# Varying a minibinder against a bacterial Pleckstrin homology domain-containing protein

The target was a bacterial Pleckstrin homology domain-containing protein from an Actinomycetes bacterium.

Target sequence: MAHVERFGTYVILSLSRTEKIFAFHGNIQVKFSELISVKPVKKVWTMKVLRGFRAPGTGLPFVVGLGTLRLRRGKNFMAVYGRKPGYVFTFSKGSFNQWIITPDNTPEEMAELFDGVFQPIVT

Starting minibinder: HHHHGGGGEDDEKFKKLIKEILKVLFVQNIVMYILAKIIDKLVEEFGGSNENVSEKIYELLAKISLIVDFISLYFVKKPVKEYLKKVNQ

Predicted starting complex, target first:
């Protein structure tokens, strides 16, 4: 399961060995200053959230999605499992425009780690 | 040739399941690689100076890739169901 942490001025997306193989990608490190927002989403498996086509990676709808989503302008990274709620991270620059993930972090931990950039679902 | 019971049946069933799943995922990656090449060619030929055409090409290929993922899911579910039947007897 993917795990998110902050280390100094960085945000790190940590992947297991198996996840790295099936995503064709290693851990991702981004400066926190480049993180625009973290948006919780109730349903990850929608065309609005998982935009683009995945190459390379692994995809079984509603079960697992690991890899790079290619878009006309840029790319997104996905690491999602099951039908559980997830998060969309949006970045101002870097190799990925967004992360779409269902991490093993608790909702409380996510809200604490990303306070100030965390978007509430209330809207 | 010893009196030890050679119970590798569950290991063999599990290995067969994993092999079948890996075959589906391997084919999926080949298909996606081919689709990536097709989108590059289509964007080069038809999307040149027209961003609206390029965007529509990406949207079409994204829908096709979703269909590939559903087909892959179907082919993974079959061996999983067969494995679960054998284990549960």

All structures and all effects of substitutions came from computational predictions, not from measurements.

## 1. D69Q

D69Q, in the binder's second helix, weakened predicted binding. The aspartate had formed a salt bridge with target R54 while resting against target G59 and P61. Glutamine kept that packing but offered R54 only a neutral hydrogen bond, which suggested that the negative charge mattered.

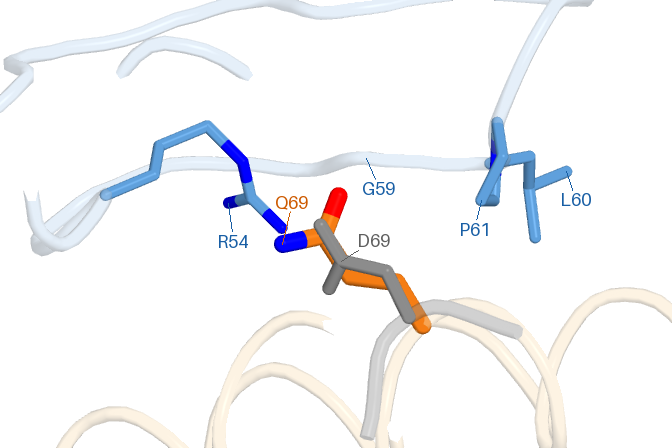
D69Q with the old side chain in gray, the new one in orange, and target R54, G59, L60 and P61 in blue. Only one of the repeated predictions is pictured each time, with dashes for its possible hydrogen bonds; a bond that most other predictions lack is treated as absent in the text.

## 2. E55R

With E55R, also in the second helix, predicted binding was essentially unchanged. Glutamate and arginine each only grazed target R72, probably too lightly for the charge reversal to matter. The starting design remained the baseline.

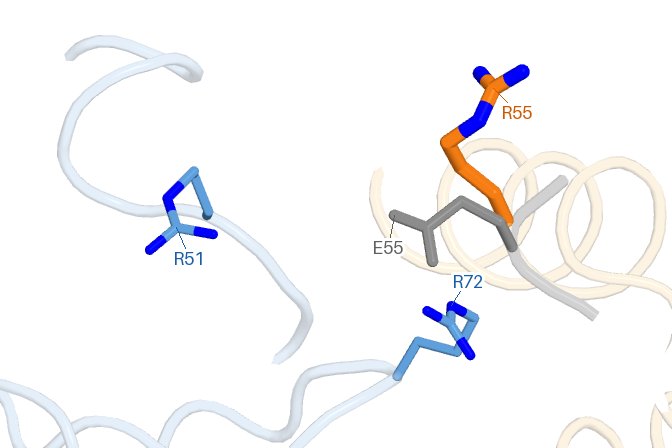
E55R beside target R51 and R72.

## 3. E51Q/K63F

The second-helix variant E51Q/K63F was predicted to bind about as well as the baseline and was not kept. Binder position 51 gave up salt bridges to target R72 and R73, and position 63 lost a faint contact with target M47. Those bridges may have been dispensable, or offset as binder E55 settled against target R72.

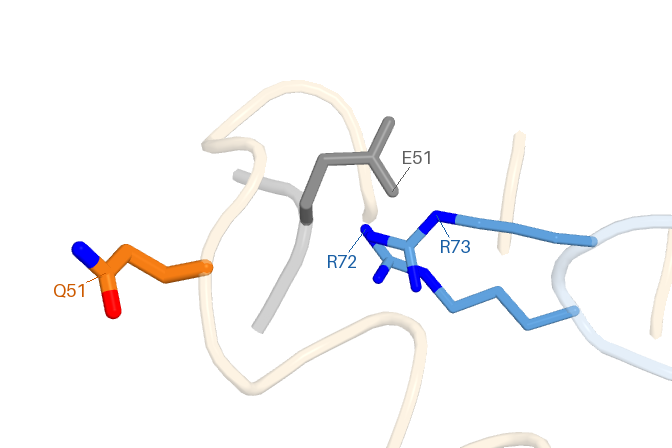
E51Q with target R72 and R73.

## 4. V76G

The modelled interaction became much weaker with V76G. Valine, late in the second helix, had lain against target L60, whereas glycine made no lasting contact. Losing that hydrophobic contact was a likely cause, perhaps compounded by glycine's tendency to destabilize helices.

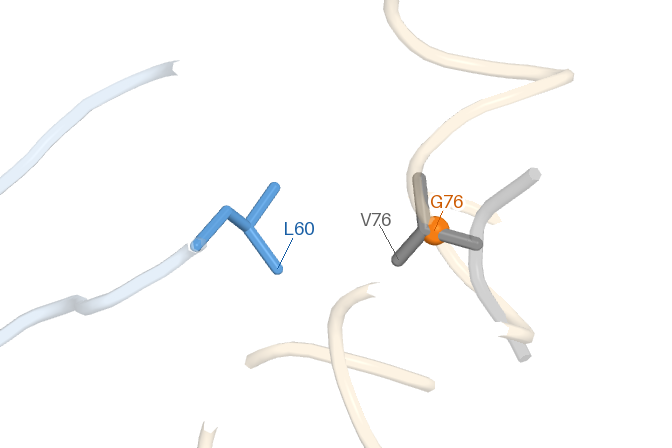
V76G next to target L60.

## 5. E51W/Y58Q

E51W/Y58Q greatly reduced predicted binding. In the baseline's second helix, E51 had paired with target R72 and R73, and Y58 had leaned on target L71 and R72. The variant could not be placed reliably on the target, so its contacts were unknown. The earlier tolerance of glutamine at 51 pointed toward the lost tyrosine, although the bulky tryptophan could also have been responsible.

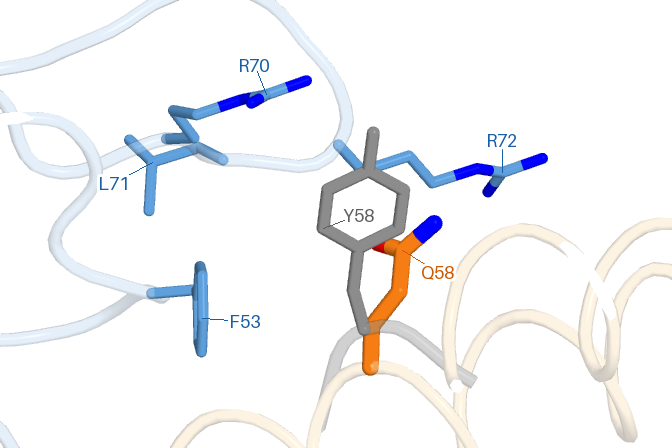
Y58Q with target F53, R70, L71 and R72.

## 6. D69M

Predicted binding was far weaker with D69M. Methionine fitted against target R54, G59 and P61 but could not replace the salt bridge. Aspartate, glutamine and methionine thus formed a descending series, consistent with target R54 favoring a charged partner over a neutral polar one, and either over a nonpolar one.

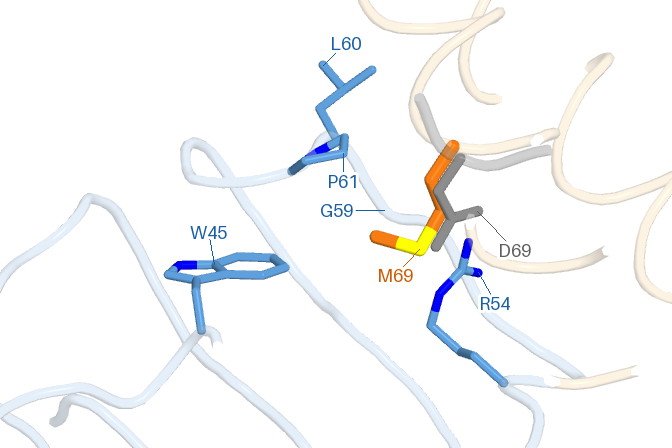
D69M among target W45, R54, G59, L60 and P61.

## 7. L61A

L61A, in the second helix, improved predicted binding and became the baseline. Leucine had only brushed target F53, yet the smaller alanine packed against it. Binder Y58 also gained contacts with target F53 and R70, and binder M32 with target R54. Removing bulk may have let the surrounding surface sit closer.

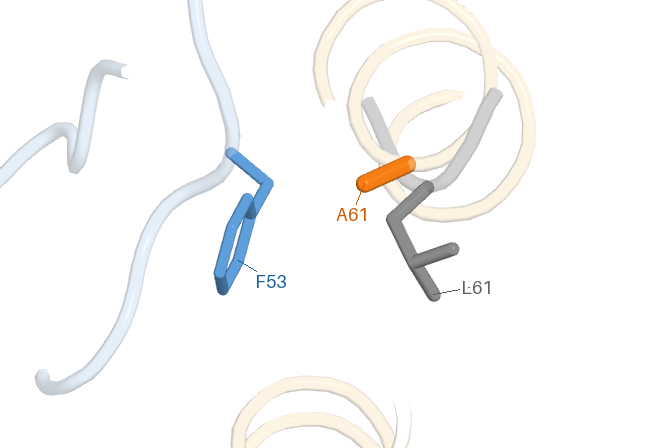
L61A beside target F53.

## 8. L22Y/Q28S

The first-helix variant L22Y/Q28S was predicted to bind worse. Tyrosine kept leucine's contact with target F22 and added target I21. Serine, however, lost glutamine's hydrogen bonds to target R54 and the backbone of target G59. Its shorter reach was a plausible cause, though the two substitutions were not tested separately.

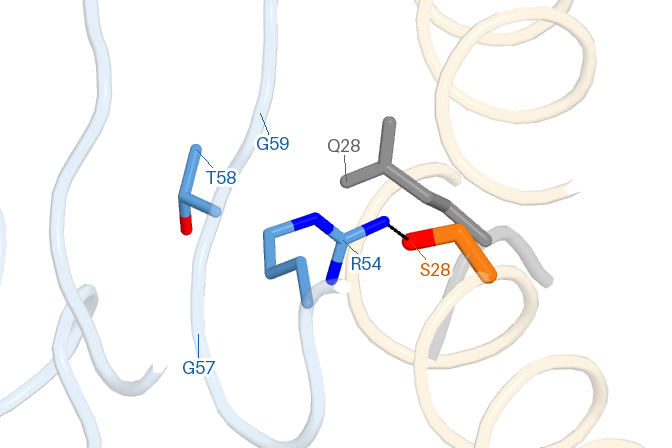
Q28S with target R54, G57, T58 and G59.

## 9. M32L/A36E

With M32L/A36E in the first helix, the modelled interaction got stronger, and both were carried forward. Glutamate kept alanine's contact with target F53 and added a salt bridge to target R70. Leucine touched target R54 and P56, where methionine had touched F53 and R54. Binder Y58 also gained a hydrogen bond to target R70, and binder S65 one to the backbone of target R54. The new charge pair was an appealing explanation, but either substitution could have contributed.

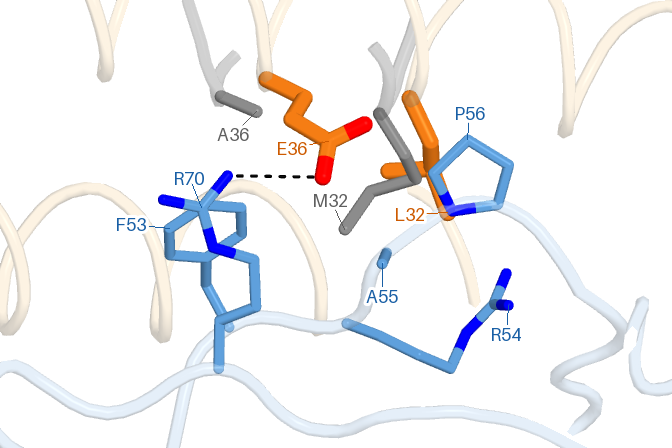
M32L/A36E with target F53, R54, A55, P56 and R70.

## 10. I39L/P79L

I39L/P79L strengthened predicted binding, and the pair joined the baseline. Position 39 in the first helix met target F53 before and after, while position 79 in the second had no persistent target contact. Elsewhere, binder L32 reached target F53, and binder E55 formed a salt bridge with target R72. Leucine suits helices better than isoleucine and far better than proline, so either change might have helped indirectly.

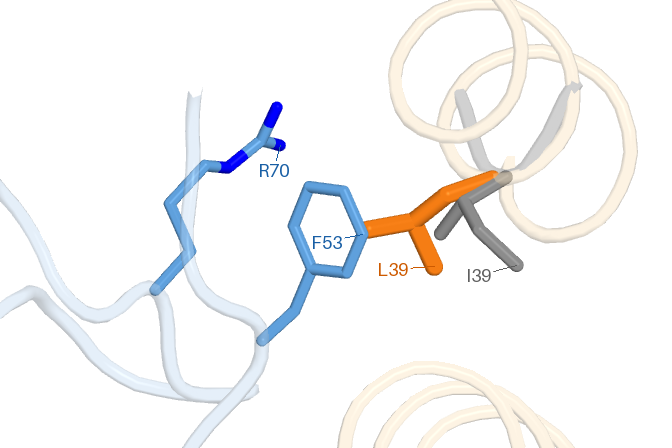
I39L near target F53 and R70.

## 11. V76I

V76I left predicted binding about the same and was not adopted. Isoleucine rested on target L60 as valine had, although binder L25 lost contact with target F22. Set beside the glycine result, this suggested that a hydrophobic side chain was useful here but an extra carbon added nothing.

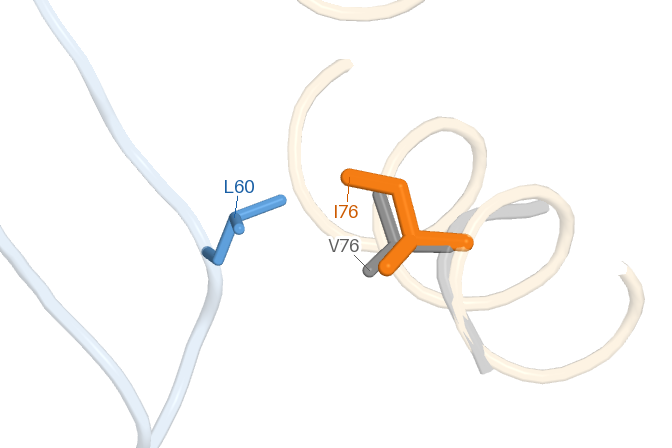
V76I next to target L60.

## 12. F70V

F70V made little difference to the modelled interaction, and the baseline stood. The second-helix phenylalanine had covered target P61 and F62, whereas valine scarcely reached P61. The ring's contacts apparently contributed less than its size implied.

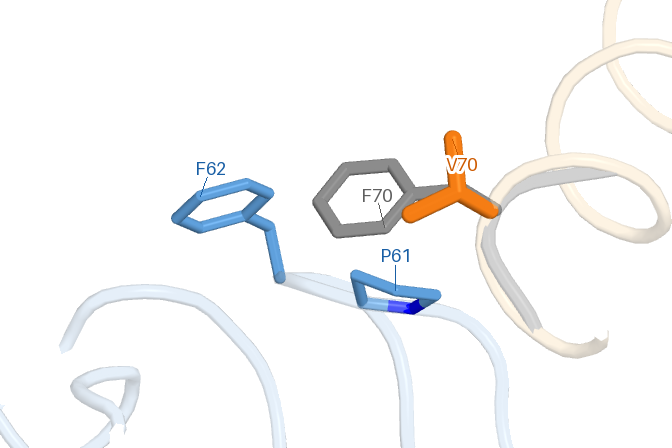
F70V with target P61 and F62.

## 13. E36A/L39I

E36A/L39I, which restored two starting residues, sharply reduced predicted binding. Both still touched target F53, but binder position 36 lost its salt bridge to target R70. Binder L32 also came away from target F53 and P56, and binder N29 from P56. The result fitted a role for the salt bridge and its neighboring packing, without separating the two reversions.

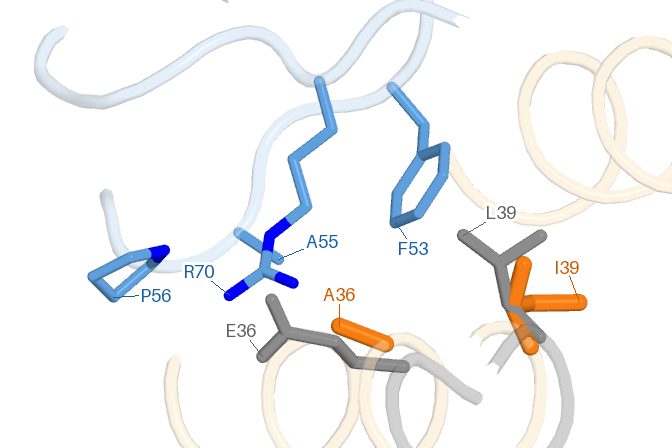
E36A/L39I with target F53, A55, P56 and R70.

## 14. G6H/L32S

Predicted binding was weaker for G6H/L32S. Binder position 6, in a loop, made no stable target contact in either form. Serine at 32 traded leucine's packing against target F53, R54 and P56 for a hydrogen bond to the R54 backbone. The loss of nonpolar surface seemed the likelier cause, though it was not isolated.

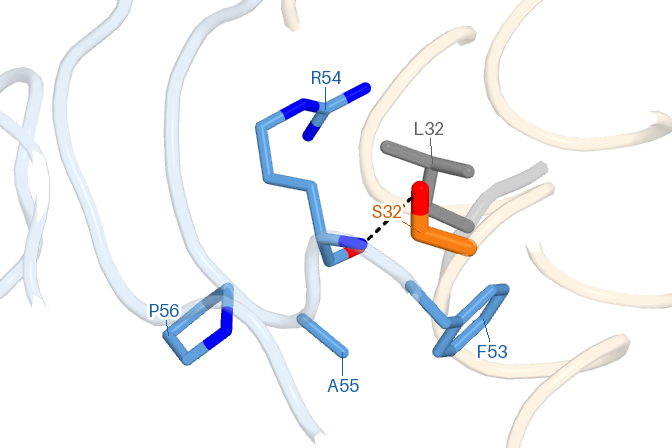
L32S among target F53, R54, A55 and P56.

## 15. E36H/D69N

The modelled interaction got weaker with E36H/D69N. Histidine hydrogen-bonded to target R70 and the backbone of target R54, and asparagine to R54, but both of the original residues' salt bridges were gone. As with D69Q, hydrogen bonds appeared to be an incomplete replacement for charge, although each substitution's share was unknown.

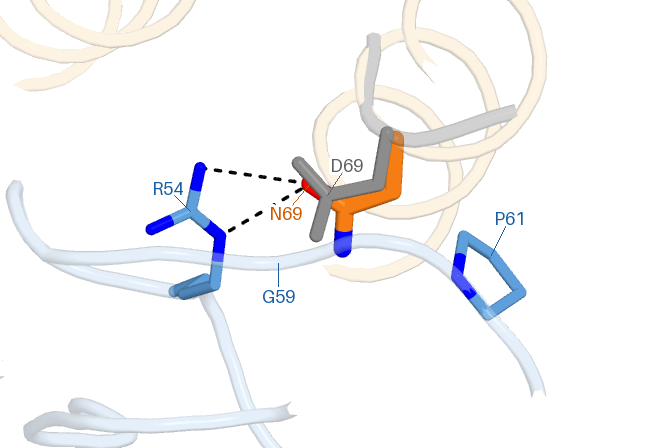
D69N with target R54, G59 and P61.

## 16. E36N/S65Q

E36N/S65Q was predicted to bind worse than the baseline. Glutamine in the second helix preserved serine's contacts with target F53 and R54. Asparagine hydrogen-bonded to target R70 and the R54 backbone in place of the salt bridge, and binder Q28 lost its bond to R54. The missing charge at 36 was again a suspect, but crowding by the larger glutamine was also possible.

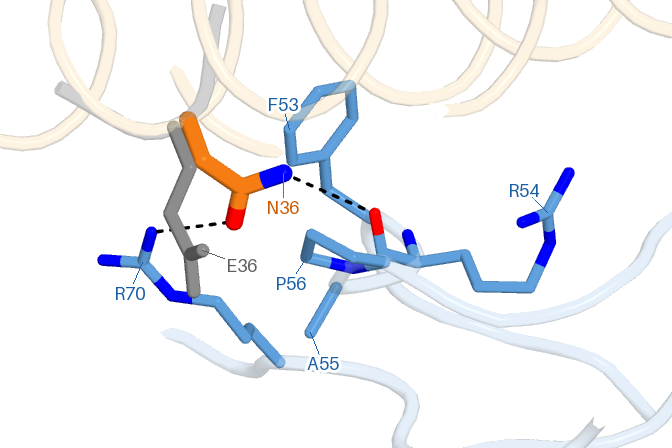
E36N with target F53, R54, A55, P56 and R70.

## 17. L32K

Predicted binding held roughly steady with L32K, so leucine stayed. Lysine lay against target R54, A55 and P56, where leucine had met F53, R54 and P56. Its long hydrocarbon stem probably supplied packing that serine could not, despite the positive tip.

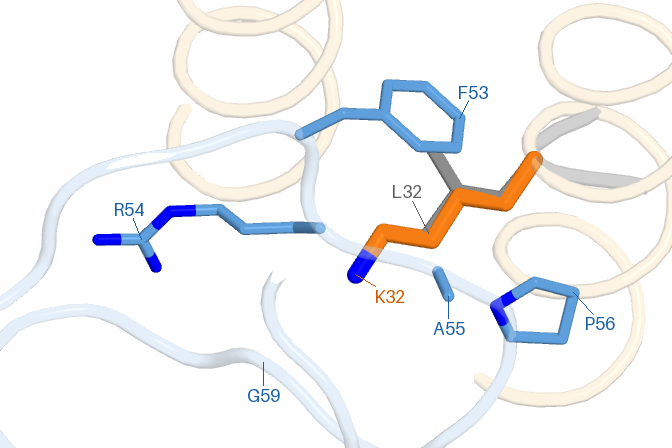
L32K with target F53, R54, A55, P56 and G59.

## The final design and the target's preferences

The best design came from variant 10 and carried M32L/A36E/I39L/L61A/P79L. It was predicted to bind far better than the starting design, with a confidently modelled interface.

Final sequence: HHHHGGGGEDDEKFKKLIKEILKVLFVQNIVLYILEKILDKLVEEFGGSNENVSEKIYELAAKISLIVDFISLYFVKKLVKEYLKKVNQ

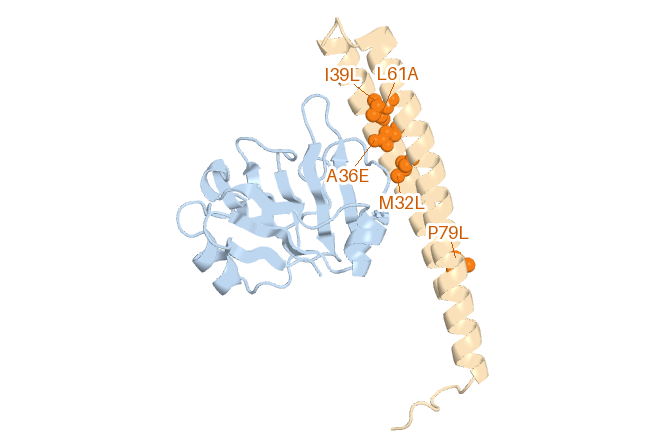
The final complex, with the target in pale blue, the binder in pale orange, and side chains that differ from the start as orange spheres.

The predictions favored acidic side chains facing target R54 and R70. The clearest case was binder D69 opposite R54. Binder E36 opposite R70 was supported too, though only by paired substitutions. Charge at binder positions 51 and 55 seemed less important when varied in the starting design.

Around target F53, the favored binder had a small alanine at 61, leucine at 39 and a side chain long enough to pack at 32. A hydrophobic residue at binder 76 suited target L60. Binder Q28 and Y58 looked worth keeping for their hydrogen bonds and packing, again on paired evidence, while binder position 70 did not need an aromatic ring.

The predictions argued against neutralizing binder position 69 or placing glycine at 76 and, less certainly, against removing the acid at 36 or shortening 28 or 32 to serine.